Q: The target is the gp53-like domain-containing protein from Negativicoccus succinicivorans: MFQWGCVPLYSTRVSKTKTGYFPMTFPSSCYNVSVTAYGPNSTSGDKDDWYLHVTSFSRSSVTVVVASPSSDKFVDTSGAYFYYFAIGM

The starting minibinder is: DGAEKLSEKMAEDYMKLIQQFIKENGKAPSQEDKADIFMKVMAKYSHRLKEVYEELVRLFERQLRENGVDEDEVKLEVEAFIDMFRAAQ

Predicted complex (target, then binder):
């Protein structure tokens, strides 16, 4: 079973988690989830860069953390998304 | 169900392309390689995805609500999901 989605990110503080849900629950298990961050106001490079890590996934969902190089830095993810695709059975 | 069957067929093709990649390159695909393979599968099935599109949106809405996602966030996530298809134009 092959599933994909796009999950909006809200403004967040460092290390905030976000969960995206798959359209369908895998009957047995989710084997793998790949994620890609996308920012519509991509001023990449010099500004408050942020990044994603997948922290967990289940038969129905994927959870990421939104992180910044600075622990106290406000991360502006307004209008940004993450895309995912998931494989399982 | 048409969306579920299509999802299973897409997963078969994705796994075949992953196996081919490993055989040809002697190593596991990177995240970028997986994204490229994902895009190939999406392109191959784009016409059939249009046929099940409304079913996928209904399934996605139900999944979000069953997991307690509030209605404002449901609308945002559904719009993002639909926009992925609309960008293929």
């Amino acid at each position: 079973m092959f599933q994909w989605g796009c999950v909006p990110l809200y403004s967040t503080r460092v290390s905030k988690t976000k969960t995206g849900y798959f359209p369908m629950t895998f009957p047995s298990s989710c084997y793998n989830v790949s994620v890609t961050a996308y920012g519509p106001n991509s001023t990449s490079g010099d500004k408050d860069d942020w990044y994603l890590h997948v922290t967990s996934f289940s038969r129905s969902s994927v959870t990421v953390v939104v992180a910044s190089p600075s622990s106290d830095k406000f991360v502006d993810t307004s209008g940004a998304y993450f895309y995912y695709f998931a494989i399982g059975m | 169900d048409g969306a579920e069957k299509l999802s299973e067929k897409m997963a078969e093709d994705y796994m075949k392309l992953i196996q081919q990649f490993i055989k040809e390159n002697g190593k596991a695909p990177s995240q970028e390689d997986k994204a490229d393979i994902f895009m190939k599968v999406m392109a191959k099935y784009s016409h059939r995805l249009k046929e099940v599109y409304e079913e996928l949106v209904r399934l996605f809405e139900r999944q979000l609500r069953e997991n307690g996602v509030d209605e404002d966030e449901v609308k945002l996530e559904v719009e993002a999901f639909i926009d992925m298809f609309r960008a293929a134009q």

A: Every structure and binding outcome here comes from prediction, with nothing measured.

Q: What do the binder mutations Asn67→Pro and Glu73→Tyr do?

A: They are expected to reduce affinity sharply. Asn67 lies against target Tyr21, while Glu73 touches target Tyr10 and forms a salt bridge with Lys18. The mutant has no reliable docked structure. Proline may disrupt helix 2, and tyrosine lacks the charge for that bridge.

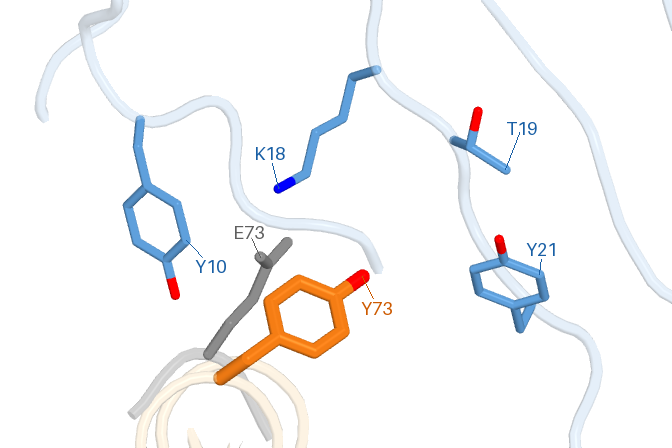
Glu73→Tyr near target Tyr10, Lys18 and Tyr21, with the old side chain gray, the new orange and the target blue. Each close-up shows one of several predicted models, with close polar atoms joined by dashes; only those that persist from model to model count as bonds in the text.

Q: What about Met10→Phe with Ala80→Pro?

A: This pair is predicted to be very harmful. The starting design rests Met10 on target Phe2 and Trp4, and Ala80 on target Cys6 and Tyr81. The mutant cannot be placed confidently. Proline inside helix 3 is a plausible cause, though the phenylalanine could also crowd the interface.

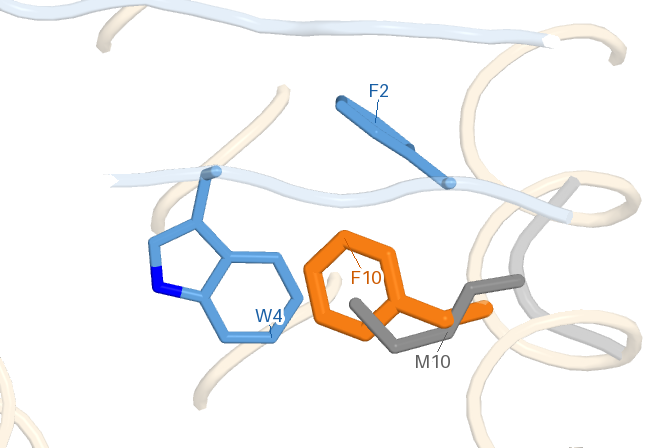
Met10→Phe beside target Phe2 and Trp4.

Q: And Met39→Phe with Phe85→Thr?

A: These are expected to enhance affinity, and both enter the incumbent, the best design so far. In helix 3, threonine replaces ring packing against target Trp4 with a hydrogen bond, perhaps to its indole NH. Binder Ala35 also takes over from Tyr14 in touching the target's own Phe85. Position 39 has no steady target contact either way, but an indirect contribution remains possible.

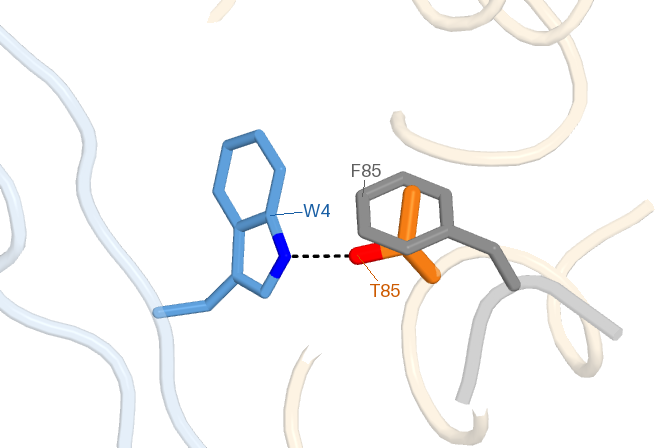
Binder Phe85→Thr beside target Trp4.

Q: How do Phe38→Tyr and Glu73→Pro fare?

A: Affinity is expected to fall steeply, and no dependable pose emerges. Phe38, in helix 2, sits against target Phe2, Trp4 and Phe85, an aromatic patch where a buried hydroxyl could be costly. Proline also removes the salt bridge to target Lys18 and may distort helix 3.

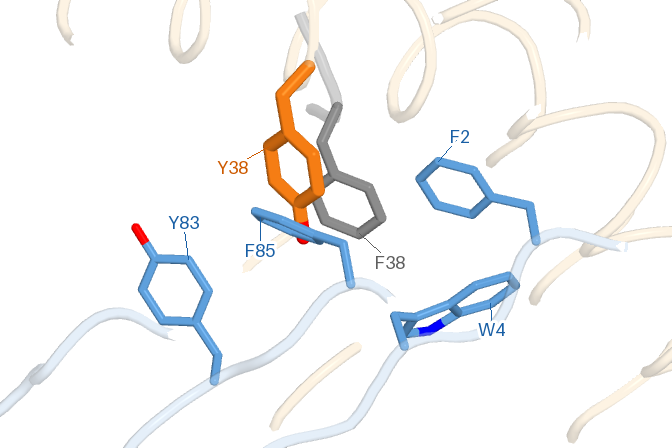
Phe38→Tyr, overlaid on the earlier pose, with target Phe2, Trp4, Tyr83 and Phe85.

Q: What follows from Ser7→Leu and Glu77→Ser?

A: They are predicted to be harmless, but the incumbent stays. Leucine in helix 1 gives up serine's side-chain hydrogen bond to the target Phe2 backbone, keeps the bond between backbones, and extends its packing from target Met1 to Phe2, Trp4 and Met24. Ser77 only grazes target Pro8, where glutamate packed. Gains and losses may cancel.

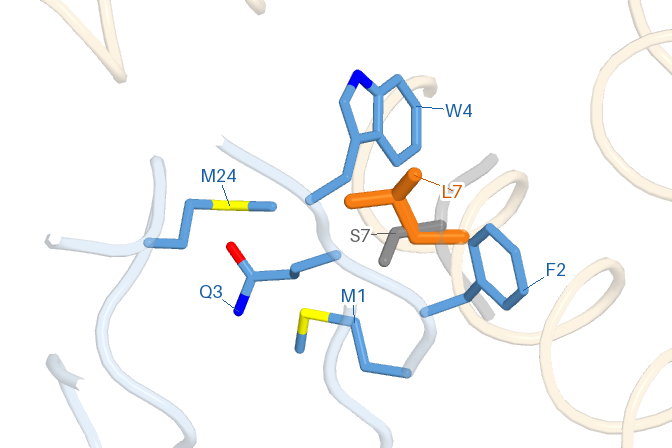
Ser7→Leu among target Met1, Phe2, Trp4 and Met24.

Q: Suppose Glu77→Ser accompanies Phe60→Leu?

A: The combination is predicted to be helpful, and both mutations join the incumbent. Leu60 keeps the contact with target Pro23, which binder Leu59 gains and Phe81 loses. As position 77 withdraws from target Pro8, binder Glu73 and Leu76 meet it. Smaller side chains may let helices 2 and 3 settle better, though neither mutation is tested alone.

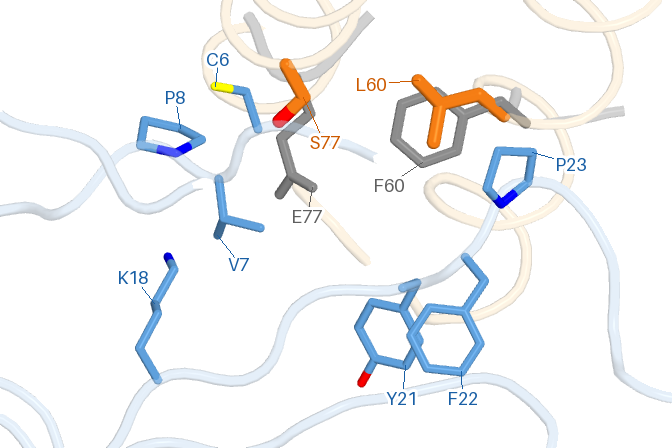
Phe60→Leu and Glu77→Ser near target Pro8, Tyr21 and Pro23.

Q: What happens with Gln63→Thr and Phe81→Thr?

A: They are expected to reduce affinity. Gln63 hydrogen-bonds to a target loop at Thr25 and the Phe22 backbone; the shorter threonine instead touches Pro23 and bonds to its backbone. Thr81 trades packing on target Trp4 for contact with Gly5 and a bond to the Cys6 backbone. The new bonds apparently fail to repay the losses.

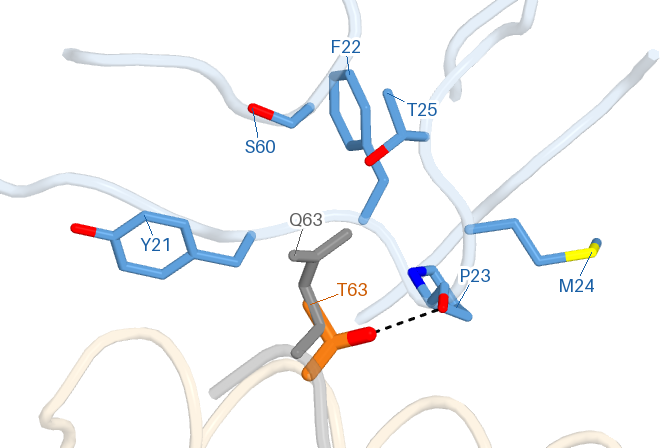
Gln63→Thr beside target Phe22, Pro23 and Thr25.

Q: And Leu56→Tyr with Leu59→Lys?

A: The prediction is that they are harmful. Both lie in helix 2. Tyr56 keeps target Trp4 and adds Met24, while Lys59 retains target Pro23 and Met24. Since the contacts survive, the cost may come from putting polar groups against a greasy surface.

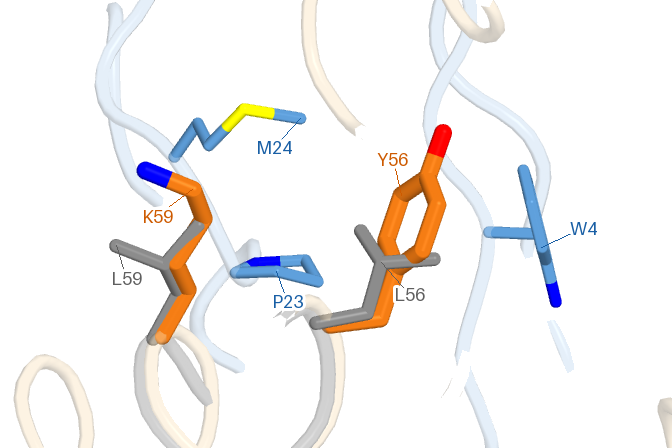
Leu56→Tyr and Leu59→Lys against target Trp4, Pro23 and Met24.

Q: What if Leu56→Tyr comes with Met10→Glu?

A: A large reduction in affinity is expected. Glu10 still meets target Phe2 and Trp4, but brings a charge to rings better suited to methionine. Tyr56 touches target Trp4 and now Pro23, and binder Thr85 loses its hydrogen bond to Trp4. Burying the charge may explain the steeper fall.

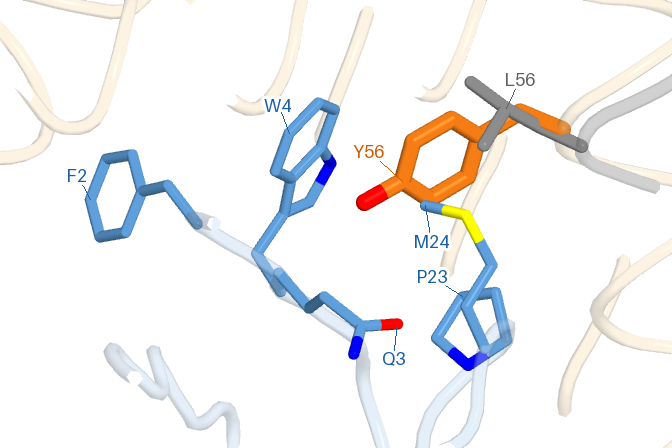
Leu56→Tyr near target Trp4 and Pro23.

Q: How about Gln31→Glu and Leu76→Glu?

A: Affinity is expected to stay about level, so neither is kept. Position 31 retains its hydrogen bond to target Ser34. Glu76 keeps leucine's contact with target Pro8 and adds packing and hydrogen bonds with Tyr10 and Tyr81. These may only repay the cost of taking a carboxylate out of water.

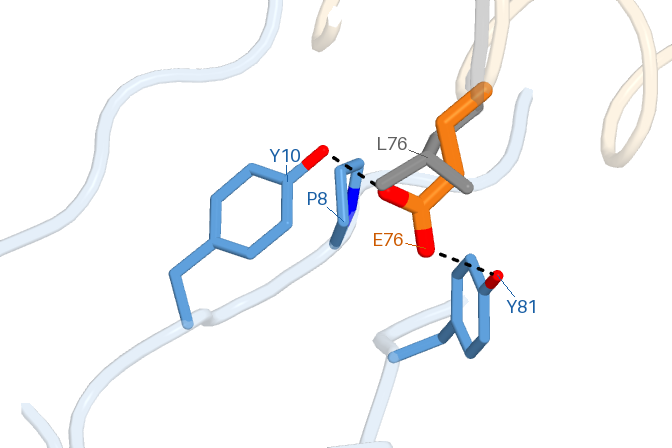
Leu76→Glu with target Pro8, Tyr10 and Tyr81.

Q: What comes of Met84→Gln and Thr85→Gly?

A: They are predicted to be harmless, without improving on the incumbent. Both positions at the end of helix 3 let go of target Trp4, although Gln84 still touches target Gly5 and Tyr83. Binder Tyr53 now packs against Trp4 and hydrogen-bonds to it, possibly compensating.

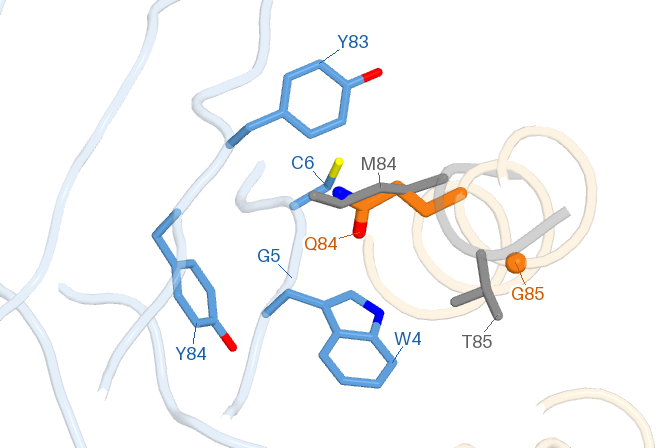
Met84→Gln and Thr85→Gly near target Trp4, Gly5 and Tyr83.

Q: And Ala35→Val with Asn67→Val?

A: Little change in affinity is expected, and the incumbent stands. Val35 fits against target Phe85, which alanine only brushes in the incumbent, and Val67 preserves the contact with target Tyr21. The extra nonpolar packing brings no evident gain.

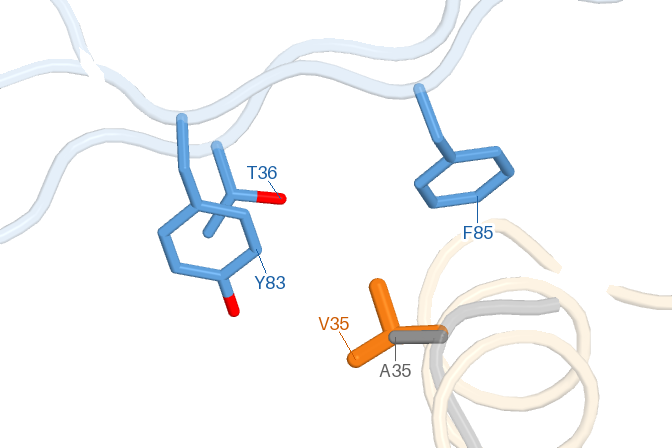
Ala35→Val near target Tyr83 and Phe85.

Q: What do Lys34→Tyr and Leu59→Gln do?

A: These are predicted to be harmful. Binder position 34 scarcely reaches target Ser34 with either side chain, and Gln59 still meets target Pro23 and Met24. The contacts do not explain the drop, but both polar replacements for Leu59 occur in poorer mutants, suggesting a hydrophobic preference.

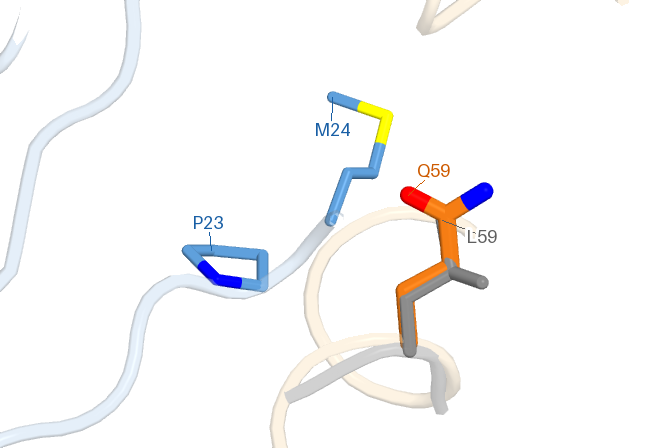
Leu59→Gln beside target Pro23 and Met24.

Q: What about Glu4→Phe with Phe81→Ser?

A: Together they are expected to reduce affinity. Phe4, early in helix 1, keeps target Met1 and reaches Met24 and Pro27. Ser81 abandons target Trp4 for a hydrogen bond to the Cys6 backbone. So small a residue may leave a gap, though either mutation could be responsible.

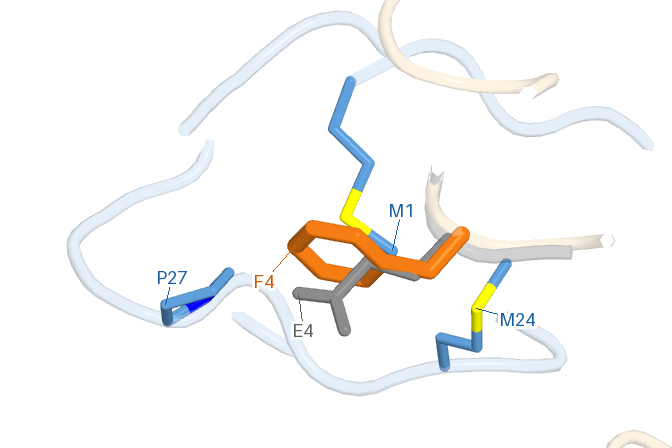
Glu4→Phe with target Met1, Met24 and Pro27.

Q: How do Ser7→Asn and Gln63→Val turn out?

A: They are predicted to be severely harmful, leaving no trustworthy bound structure. Valine cannot make Gln63's hydrogen bonds to target Phe22 and Thr25, and asparagine may fit poorly where Ser7 bonds to the target Phe2 backbone. Leucine was tolerated at position 7, so serine itself seems dispensable.

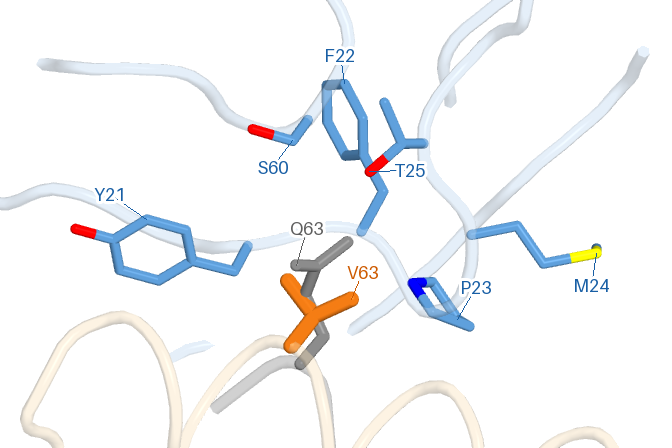
Gln63→Val, overlaid on the earlier pose, near target Phe22, Pro23 and Thr25.

Q: And Asn67→Val paired with Phe81→Met?

A: Expected affinity drops greatly. Val67 again touches target Tyr21, but Met81 only skims target Trp4, Cys6 and Pro23, and binder Thr85 loses its bond to Trp4. Since Val67 was tolerated earlier, suspicion falls on methionine, which may fit worse than the flat ring.

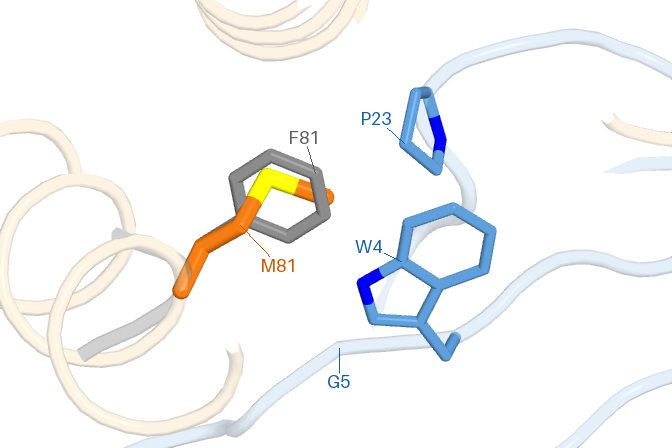
Phe81→Met near target Trp4, Gly5 and Pro23.

Q: What happens with Ala11→Gly and Leu56→Ile?

A: The pair is predicted to be harmless, though it is not adopted. Glycine loosens alanine's contacts with target Met1 and Phe2, while position 56 shifts from target Trp4 to Pro23. Isoleucine may be tolerated because it stays close to leucine in size and greasiness.

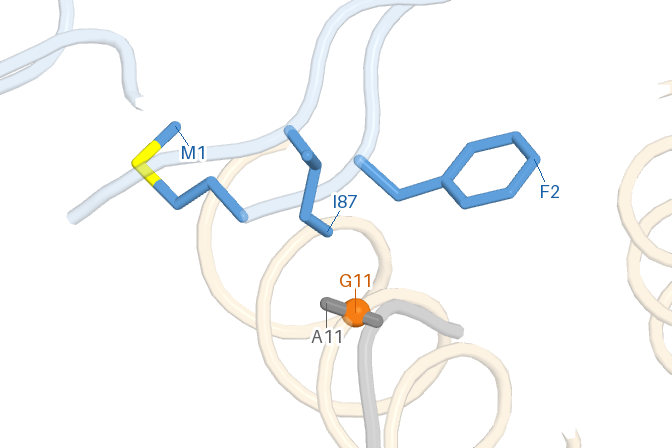
Ala11→Gly near target Met1, Phe2 and Ile87.

Q: What of Gln31→Glu with Phe81→Thr?

A: Affinity is expected to be essentially unchanged, and the incumbent remains. Glu31 keeps the bond to target Ser34. Thr81 again leaves target Trp4, touching Gly5 and bonding to the Cys6 backbone. The ring therefore seems replaceable, which points toward Gln63→Thr as the earlier liability.

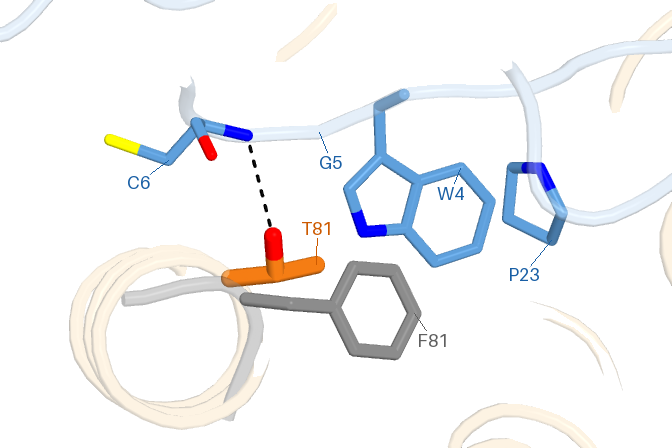
Phe81→Thr with target Trp4, Gly5 and Cys6.

Q: Which design is best overall?

A: The incumbent with Met39→Phe, Phe60→Leu, Glu77→Ser and Phe85→Thr has a confidently modelled interface and is expected to enhance affinity greatly over the start: DGAEKLSEKMAEDYMKLIQQFIKENGKAPSQEDKADIFFKVMAKYSHRLKEVYEELVRLLERQLRENGVDEDEVKLSVEAFIDMTRAAQ

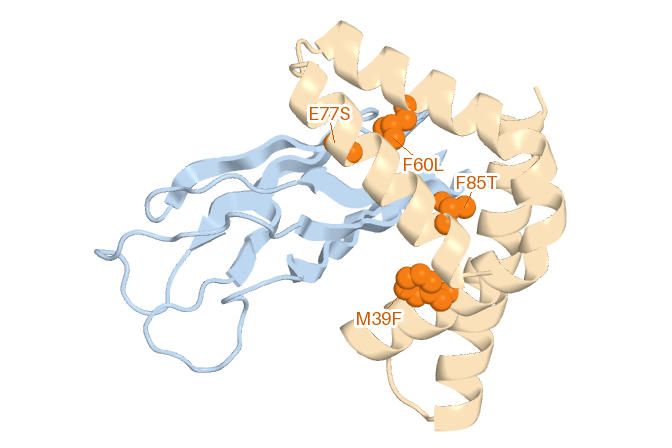
The final complex, with the target pale blue, the binder pale orange and changed side chains as orange spheres.

Q: What does this target want from a binder?

A: The predictions favor nonpolar cover for target Phe2 and Trp4, supplied by binder Met10, Phe38, Met42, Leu49 and Leu56, and leucines at binder positions 59 and 60 against the target's Pro23 and Met24 loop. Binder position 81 suits phenylalanine or threonine. Around this patch, they favor Gln63 reaching target Phe22 and Thr25, Glu73 pairing with target Lys18, and a small Ser77. The binder also hydrogen-bonds to the target Phe2 backbone through position 7 and to Trp4 through Thr85, although Tyr53 appears able to stand in for the latter.

Because mutations come in pairs, individual preferences remain inferences. The predictions discourage helix prolines, a shorter side chain at binder position 63, methionine at 81, and charged or polar groups at 10, 38, 56 and 59. Added contacts alone do not reliably raise predicted affinity.